Shaping a minibinder against a RiboL-PSP-HEPN domain

A surface that mixes exposed hydrocarbon with charged groups poses two chemical problems at once. A binder must cover the nonpolar side chains closely enough to exclude water, while leaving the polar ones either solvated or suitably paired. The site considered here, on a RiboL-PSP-HEPN domain-containing protein from Pseudovibrio exalbescens, is such a surface. All structures are models, and every gain, loss or tie in binding comes from calculation rather than experiment.

The target sequence is: MNNRQDVNTEHLSNIDPVFVDLFVVFSRFEHALIFADYVHQTRRGAEVNWDAFYRHIDQLDLVEMREKCPTIVEYPPKVLQKEEDKLVWKMKFEEISSQKDIFKAAKAVRNNLFHGGKTTYSNHDEWERQKTLVTEAKNLILYIVSKMPEVKKIFEEPLP

The starting binder, of 64 residues, is: SEEEEAEETLEKLIELAEKKGEKHPLAKLIKRQYEEMVKNLSEEEKIYLKNFFMKVLKKIFGIE

Co-folded model of the target and the binder:
């Protein structure tokens, strides 16, 4: 019953639905890419062919893409990388100039969700910034889906 | 042990999602993403990740 009084669970209650929504959208998007033939075979099975996807989105309107995620473009996320046995935050996106750069930055927002329980929630301004980046990343994915008819069809299919 | 219980619950949810979705490839994709992400996390972040993925699976597959 109450042995849990000694366990801090406040970080578990800080899982904002918008973060879950981004991950759901991203997961459905990657699934849709695989089944729309942005796919290659690996030893682990079928995986997204990111190079083929990047070549396709190079054709999208850069201004329209930037408008979906202005904070990501102007103030991009840092990337957490493991160097030896140590985690280090690095500036990876110093200048975002291409559709590929924009998408990679949005993907970094998705990947950083899992570090928010430790570092992102300690400061109100960082929390609000995280929610802004997450919202923008979701909007970017939905914009891209809207421009790829076969991806959109699969993305919108109901699941069982 | 709390981590072990969360791990078992997540694996059970993945199995239920695969059965309910008629082995839908999205469940396998999500499991693969979880396995890749967990490798670079602290123990506290792993607990957060497991609870996060439980919410994702419940939302996608309507489990609960």
């Amino acid at each position: 019953m109450n042995n849990r009084q000694d366990v801090n669970t406040e970080h578990l209650s800080n899982i904002d639905p918008v973060f879950v929504d981004l991950f759901v959208v991203f997961s459905r998007f990657e699934h849709a890419l695989i089944f729309a033939d942005y796919v290659h075979q690996t030893r682990r099975g079928a995986e997204v062919n990111w190079d083929a996807f990047y070549r396709h989105i190079d054709q999208l309107d850069l201004v329209e893409m930037r408008e979906k995620c202005p904070t990501i473009v102007e103030y991009p996320p840092k990337v957490l990388q493991k160097e030896e046995d140590k985690l280090v935050w690095k500036m990876k996106f110093e200048e975002i100039s291409s559709q590929k750069d924009i998408f990679k930055a949005a993907k970094a927002v998705r990947n950083n969700l899992f570090h928010g329980g430790k570092t992102t929630y300690s400061n109100h301004d960082e929390w609000e910034r995280q929610k802004t980046l997450v919202t923008e990343a979701k909007n970017l994915i939905l914009y891209i889906v809207s421009k790829m008819p076969e991806v959109k069809k699969i993305f919108e299919e109901p699941l069982p | 042990s709390e981590e072990e219980e969360a791990e078992e619950t997540l694996e059970k949810l993945i199995e239920l999602a695969e059965k309910k979705g008629e082995k839908h490839p999205l469940a396998k994709l999500i499991k693969r993403q979880y396995e890749e992400m967990v490798k670079n996390l602290s123990e506290e972040e792993k607990i957060y990740l497991k609870n996060f993925f439980m919410k994702v699976l419940k939302k996608i597959f309507g489990i609960e």

The binder meets the target with its second and third helices and the loop preceding the second. Each trial mutates the running best, which is initially this starting design, and is compared with it.

Trial 1 combines Y48F and F53V in the binder's third helix, where Y48 rests against target I15 and F114, and F53 against target F23 and F114. Predicted affinity is far lower, and the pair is discarded. The model cannot place this binder reliably. Losing a hydroxyl at one position or an entire ring at the other could be responsible.

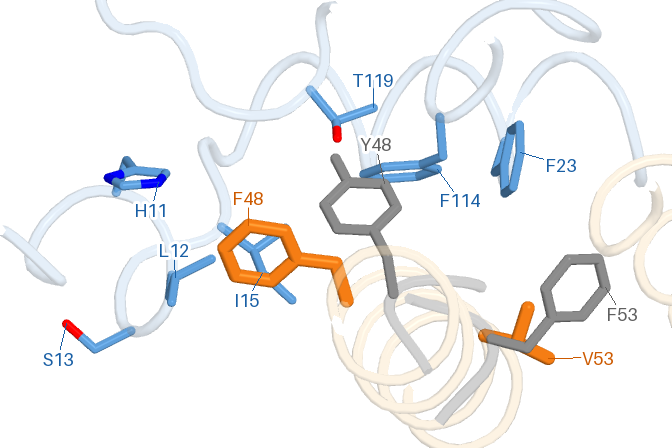
Y48F and F53V near target I15, F23 and F114, with old side chains in gray, new ones in orange and target residues in blue. The close-ups each come from a single predicted structure, whose polar contacts are dashed; the description keeps to bonds found in a majority of the models.

Trial 2 makes E22G, at a binder loop residue with no persistent target contact. Predicted affinity is essentially unchanged, so the starting design stays. The glycine makes no steady contact either, consistent with a position outside the interface.

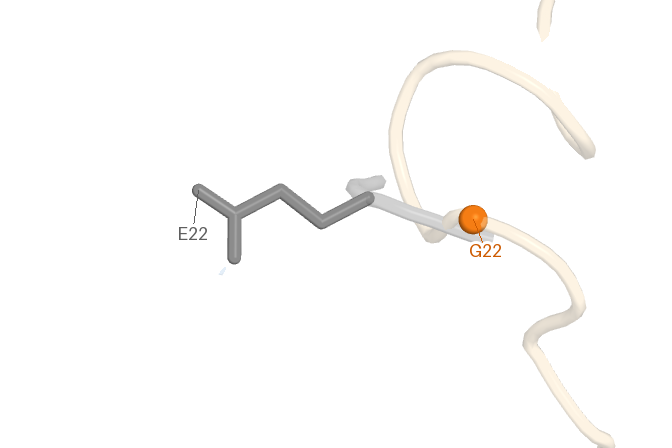
E22G, with no target residue near enough to be drawn.

Trial 3 tests F52A. Binder F52, in the third helix, lies against a nonpolar patch formed by target I15, F19, V20, F23 and F114. The variant has lower predicted affinity and is set aside. No dependable bound arrangement emerges, probably because a methyl group cannot cover the surface that the ring buried.

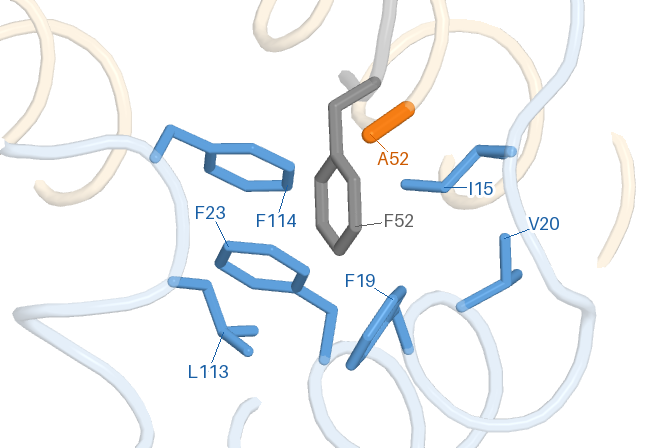
F52A among target I15, F19, V20, F23 and F114.

Trial 4 pairs H24Y with L29W. In the binder's loop, H24 touches target H31, L159 and P160, while L29 in the second helix touches target E30 and H31. Predicted affinity falls steeply, and neither mutation is kept. The binding mode becomes uncertain. Both replacements are larger, so crowding around target H31 is plausible, though either alone might cause it.

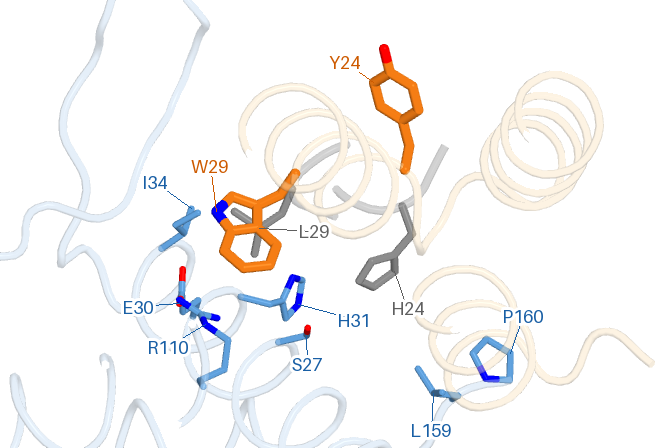
H24Y and L29W near target E30, H31, L159 and P160.

Trial 5 introduces L26N and F52I. Binder L26, early in the second helix, contacts target S27, H31 and L159, and binder F52 covers the nonpolar patch. The result is a much lower predicted affinity, and the running best stands. No reliable complex is obtained. Asparagine puts an amide where hydrocarbon was packed, and isoleucine is smaller than the ring it replaces, so both could weaken burial.

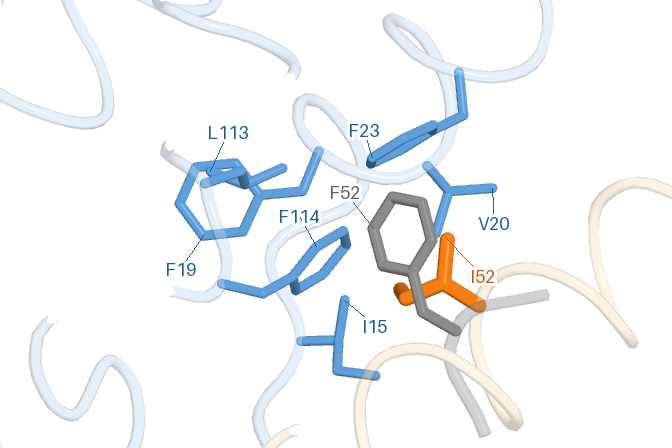
F52I beside target I15, F19, V20, F23 and F114.

Trial 6 makes M37F in the binder's second helix, where methionine lies against target F23, R110 and F114. Predicted affinity is higher, and this becomes the running best. The phenylalanine retains those neighbours and also reaches target N111. A broad, rigid ring probably fits against the target's aromatic side chains better than a flexible thioether does.

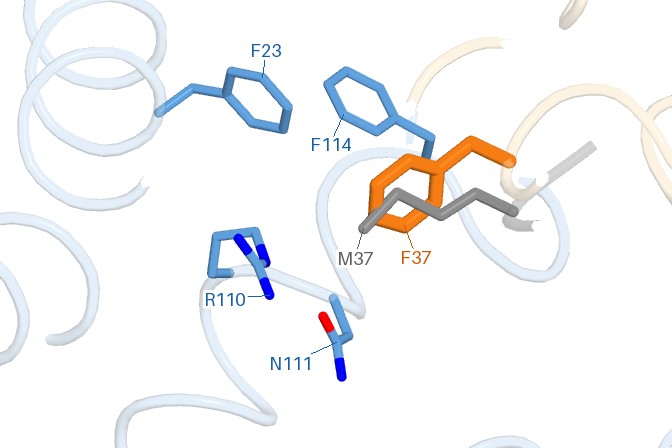
M37F with target F23, R110, N111 and F114.

Trial 7 combines F37Y and Y48K. Binder F37 contacts target F23, R110, N111 and F114, and binder Y48 now touches target L12, I15, F114 and T119. Predicted affinity is far lower, so both mutations are dropped. The model offers no trustworthy placement. A hydroxyl and a charge are both brought toward largely nonpolar surroundings, and either may be costly to remove from water.

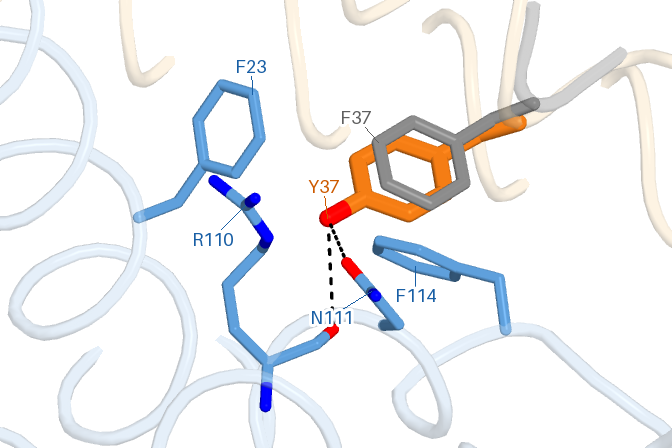
F37Y with target F23, R110, N111 and F114.

Trial 8 tests F37L with N51S. Binder F37 has the same neighbours as before, while N51, in the third helix, only grazes target L12 and I15. This pair has much lower predicted affinity and is not retained. Leucine keeps contact with target F114 alone, and serine remains as marginal as asparagine. The lost packing at position 37 is the more visible cause, but a contribution from N51S cannot be excluded.

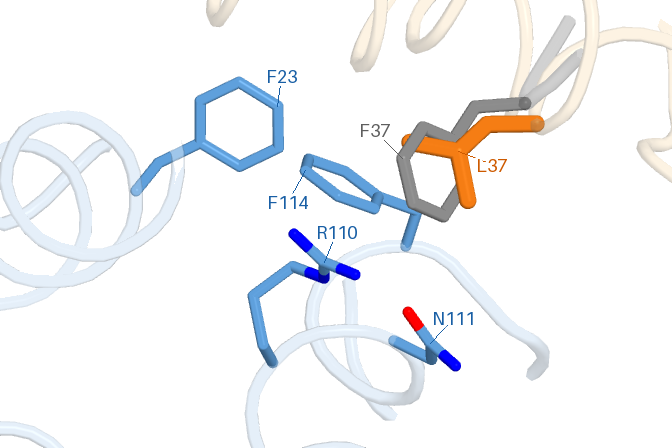
F37L with target F23, R110, N111 and F114.

Trial 9 pairs E36D with N51Q. Binder E36, in the second helix, leans on target R44 and forms a salt bridge with it, and binder N51 lies at the fringe of target L12 and I15. Predicted affinity rises, and both mutations are carried forward. Aspartate preserves the salt bridge without the packing, while glutamine just brushes target I15. These contacts do not explain the gain or assign it to either mutation.

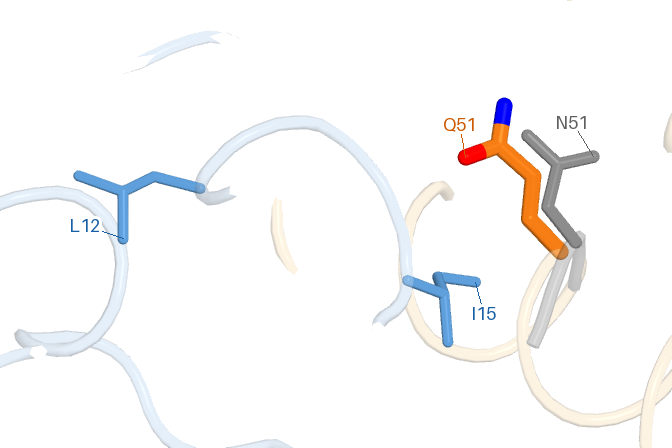
N51Q near target L12 and I15.

Trial 10 introduces L29F and L49I. Binder L29 sits against target E30 and H31, and L49, in the third helix, against target F114. Predicted affinity drops sharply, leaving the running best in place. The bound position is again unresolved. As in trial 4, an aromatic residue at position 29 may be too bulky, but isoleucine's branch near the backbone could also disturb packing at 49.

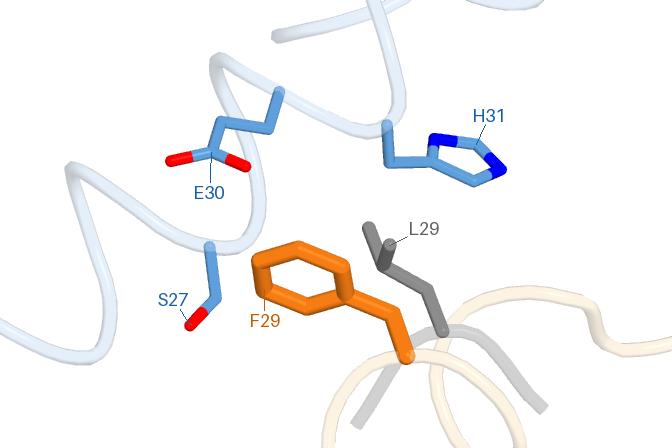
L29F beside target S27, E30 and H31.

Trial 11 makes F37A, removing the binder ring that meets target F23, R110, N111 and F114. Predicted affinity is lower, and phenylalanine stays. Alanine touches only target F114. Elsewhere, binder E45 loses its contacts with target H115 and G116, and binder Y48 parts from target F114, although binder F52 gains target L113. The ring therefore seems to help seat the neighbouring helix as well as bury surface itself.

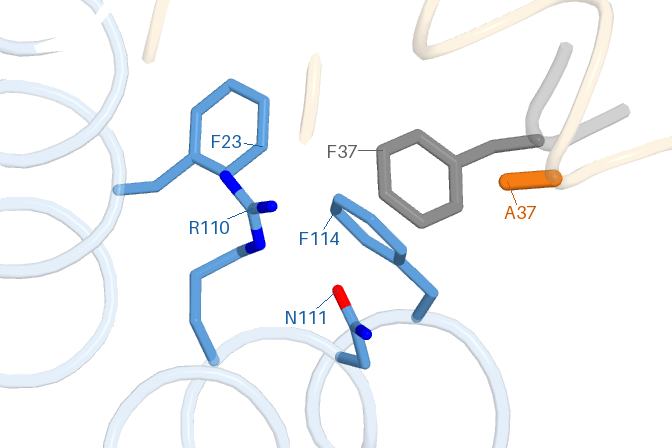
F37A with target F23, R110, N111 and F114.

Trial 12 tests P25G in the binder's loop, where proline rests on target F35. The variant has higher predicted affinity and becomes the running best. Glycine gives up that contact and only skims target H31, but the backbone of binder H24 now hydrogen-bonds to target H31. Binder E45 also trades a hydrogen bond to the backbone of target G116 for one to target H115. Releasing proline's constraint may let the loop settle more favorably.

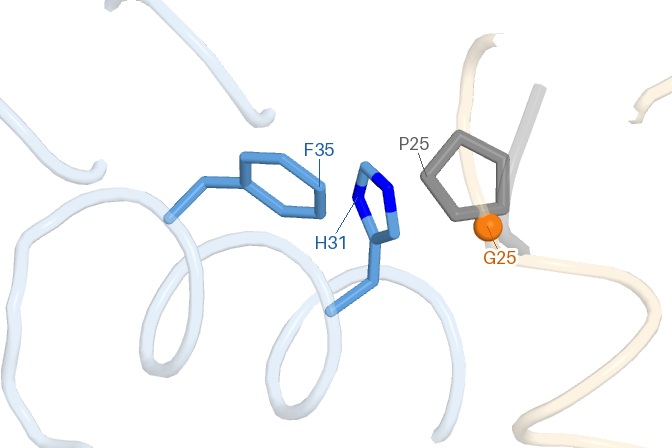
P25G near target H31 and F35.

Trial 13 makes Q33K in the binder's second helix. The glutamine lies against target F23 and hydrogen-bonds to target S27 and E30. Predicted affinity stays about level, and the mutation is not adopted. Lysine forms a salt bridge with target E30 but approaches the like charge of target R110. Binder Y48 gains contact with target T119, and binder E45 loses its hydrogen bond to target H115. The new attraction is presumably offset by repulsion and lost hydrogen bonds.

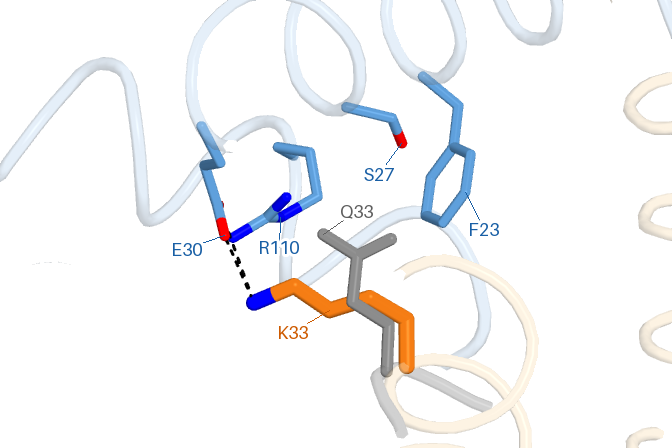
Q33K among target F23, S27, E30 and R110.

Trial 14 tests F53L, at the binder residue that contacts target F23 and F114. Predicted affinity is far lower, so the ring is retained. The model no longer settles on a credible complex. Leucine is still hydrophobic, which suggests that this position needs phenylalanine's size or flat shape, an inference also compatible with F53V in trial 1.

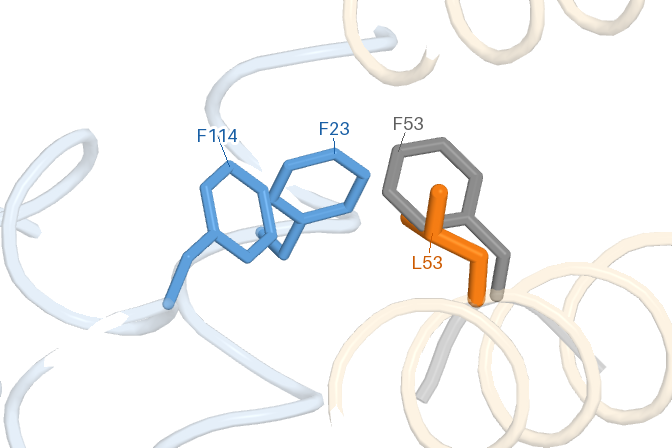
F53L beside target F23 and F114.

Trial 15 makes K20Q in the binder's first helix, where lysine makes only glancing contact with target P160. Predicted affinity declines, and lysine is kept. Glutamine has no steady target contact, binder H24 loses target L159, and binder E45 returns its hydrogen bond from target H115 to G116. The lysine may be attracted to the terminal carboxylate of target P160, but the contacts do not establish this.

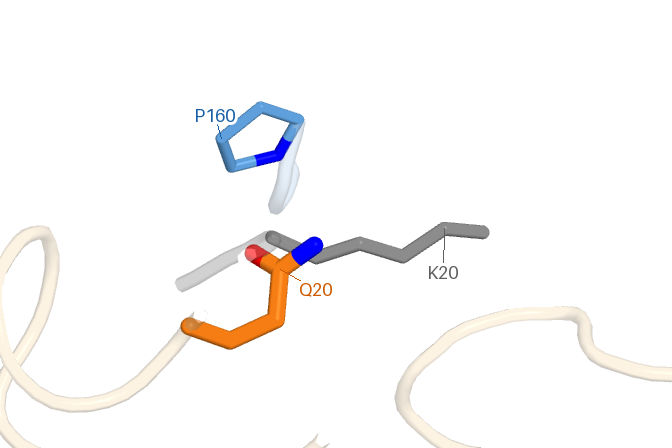
K20Q near target P160.

Trial 16 combines F37Y and K59F. Binder F37 meets target F23, R110, N111 and F114, while K59, late in the third helix, forms a salt bridge with target D21 and touches target V24. Predicted affinity is much lower, and the pair is rejected. No convincing placement results. Phenylalanine cannot maintain the salt bridge, and the tyrosine hydroxyl may fit poorly. F37Y also appears in trial 7, but in neither case is its effect isolated.

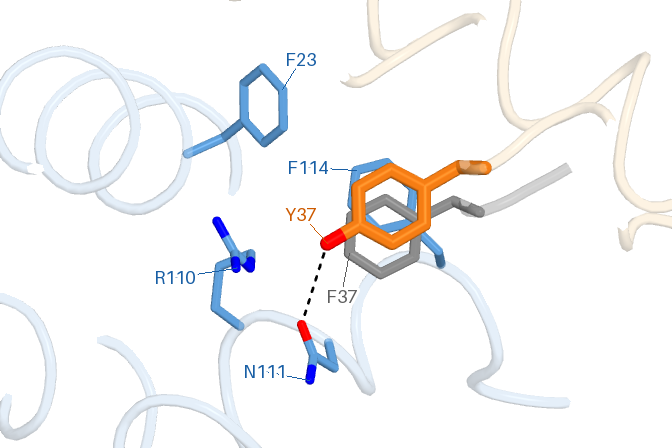
F37Y beside target F23, R110, N111 and F114.

Trial 17 applies E22G to the present running best, in which binder E22 still has no persistent target contact. Predicted affinity is higher, and the mutation is carried forward. Glycine itself stays clear of the target, but binder L26 now also reaches target R28. The contrast with trial 2 suggests a dependence on the intervening mutations, perhaps because P25G has already altered the same loop.

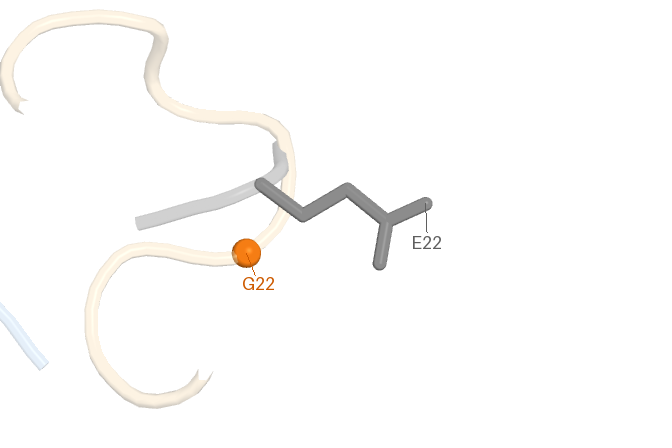
E22G, with no target residue within drawing range.

Trial 18 makes K28E, at a residue of the binder's second helix that has no steady target contact. Predicted affinity hardly moves, and the running best is unchanged. Glutamate likewise finds no lasting partner, so the charge reversal probably occurs too far from the interface to matter.

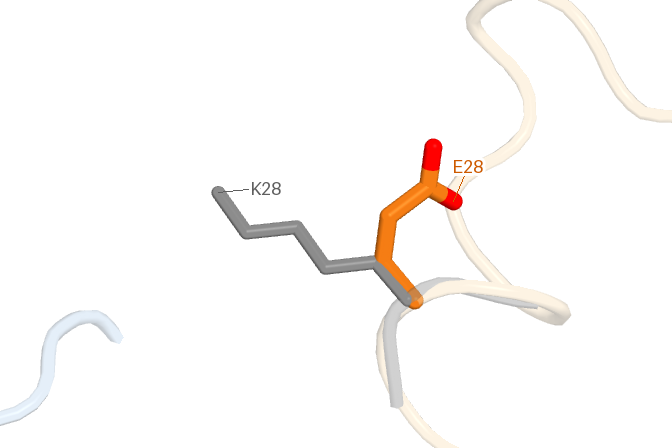
K28E, with no target residue close enough to be shown.

The best design overall is that of trial 17, which carries E22G, P25G, E36D, M37F and N51Q. Its predicted affinity is far higher than that of the starting design, and its interface is modelled with confidence.

Its sequence is: SEEEEAEETLEKLIELAEKKGGKHGLAKLIKRQYEDFVKNLSEEEKIYLKQFFMKVLKKIFGIE

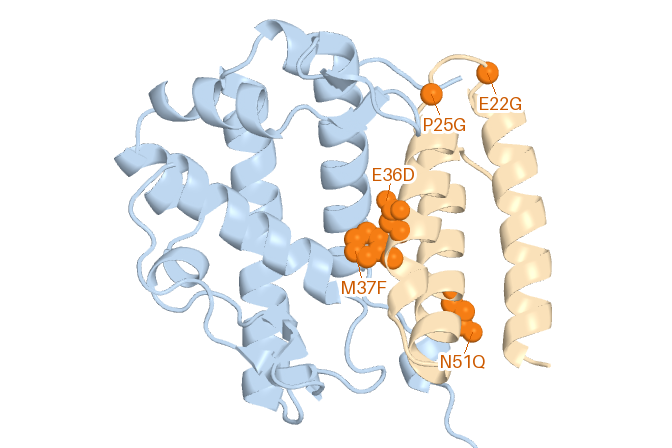
The final complex, with the target in pale blue, the binder in pale orange and side chains that differ from the start as orange spheres.

The predictions favor, above all, aromatic coverage of target F23 and F114. Phenylalanines at binder positions 37, 52 and 53 provide it, and shrinking any one alone lowers predicted affinity. Binder Y48 and L49 flank this core, while H24, L26 and L29 gather around target H31. Their replacements occur only in pairs, so keeping them, and avoiding extra bulk at 24 and 29, is a more tentative preference.

At the polar margins, the favored design places an acid at binder position 36 against target R44, a lysine at 59 against target D21, and a hydrogen-bonding glutamine at 33, where lysine offers no advantage. The predictions also favor lysine at binder position 20 and glycine at 25, with glycine at 22 helping in the later background. What they chiefly discourage is thinning the aromatic core and, less certainly, introducing hydroxyl or charged groups at binder positions 37 and 48, respectively.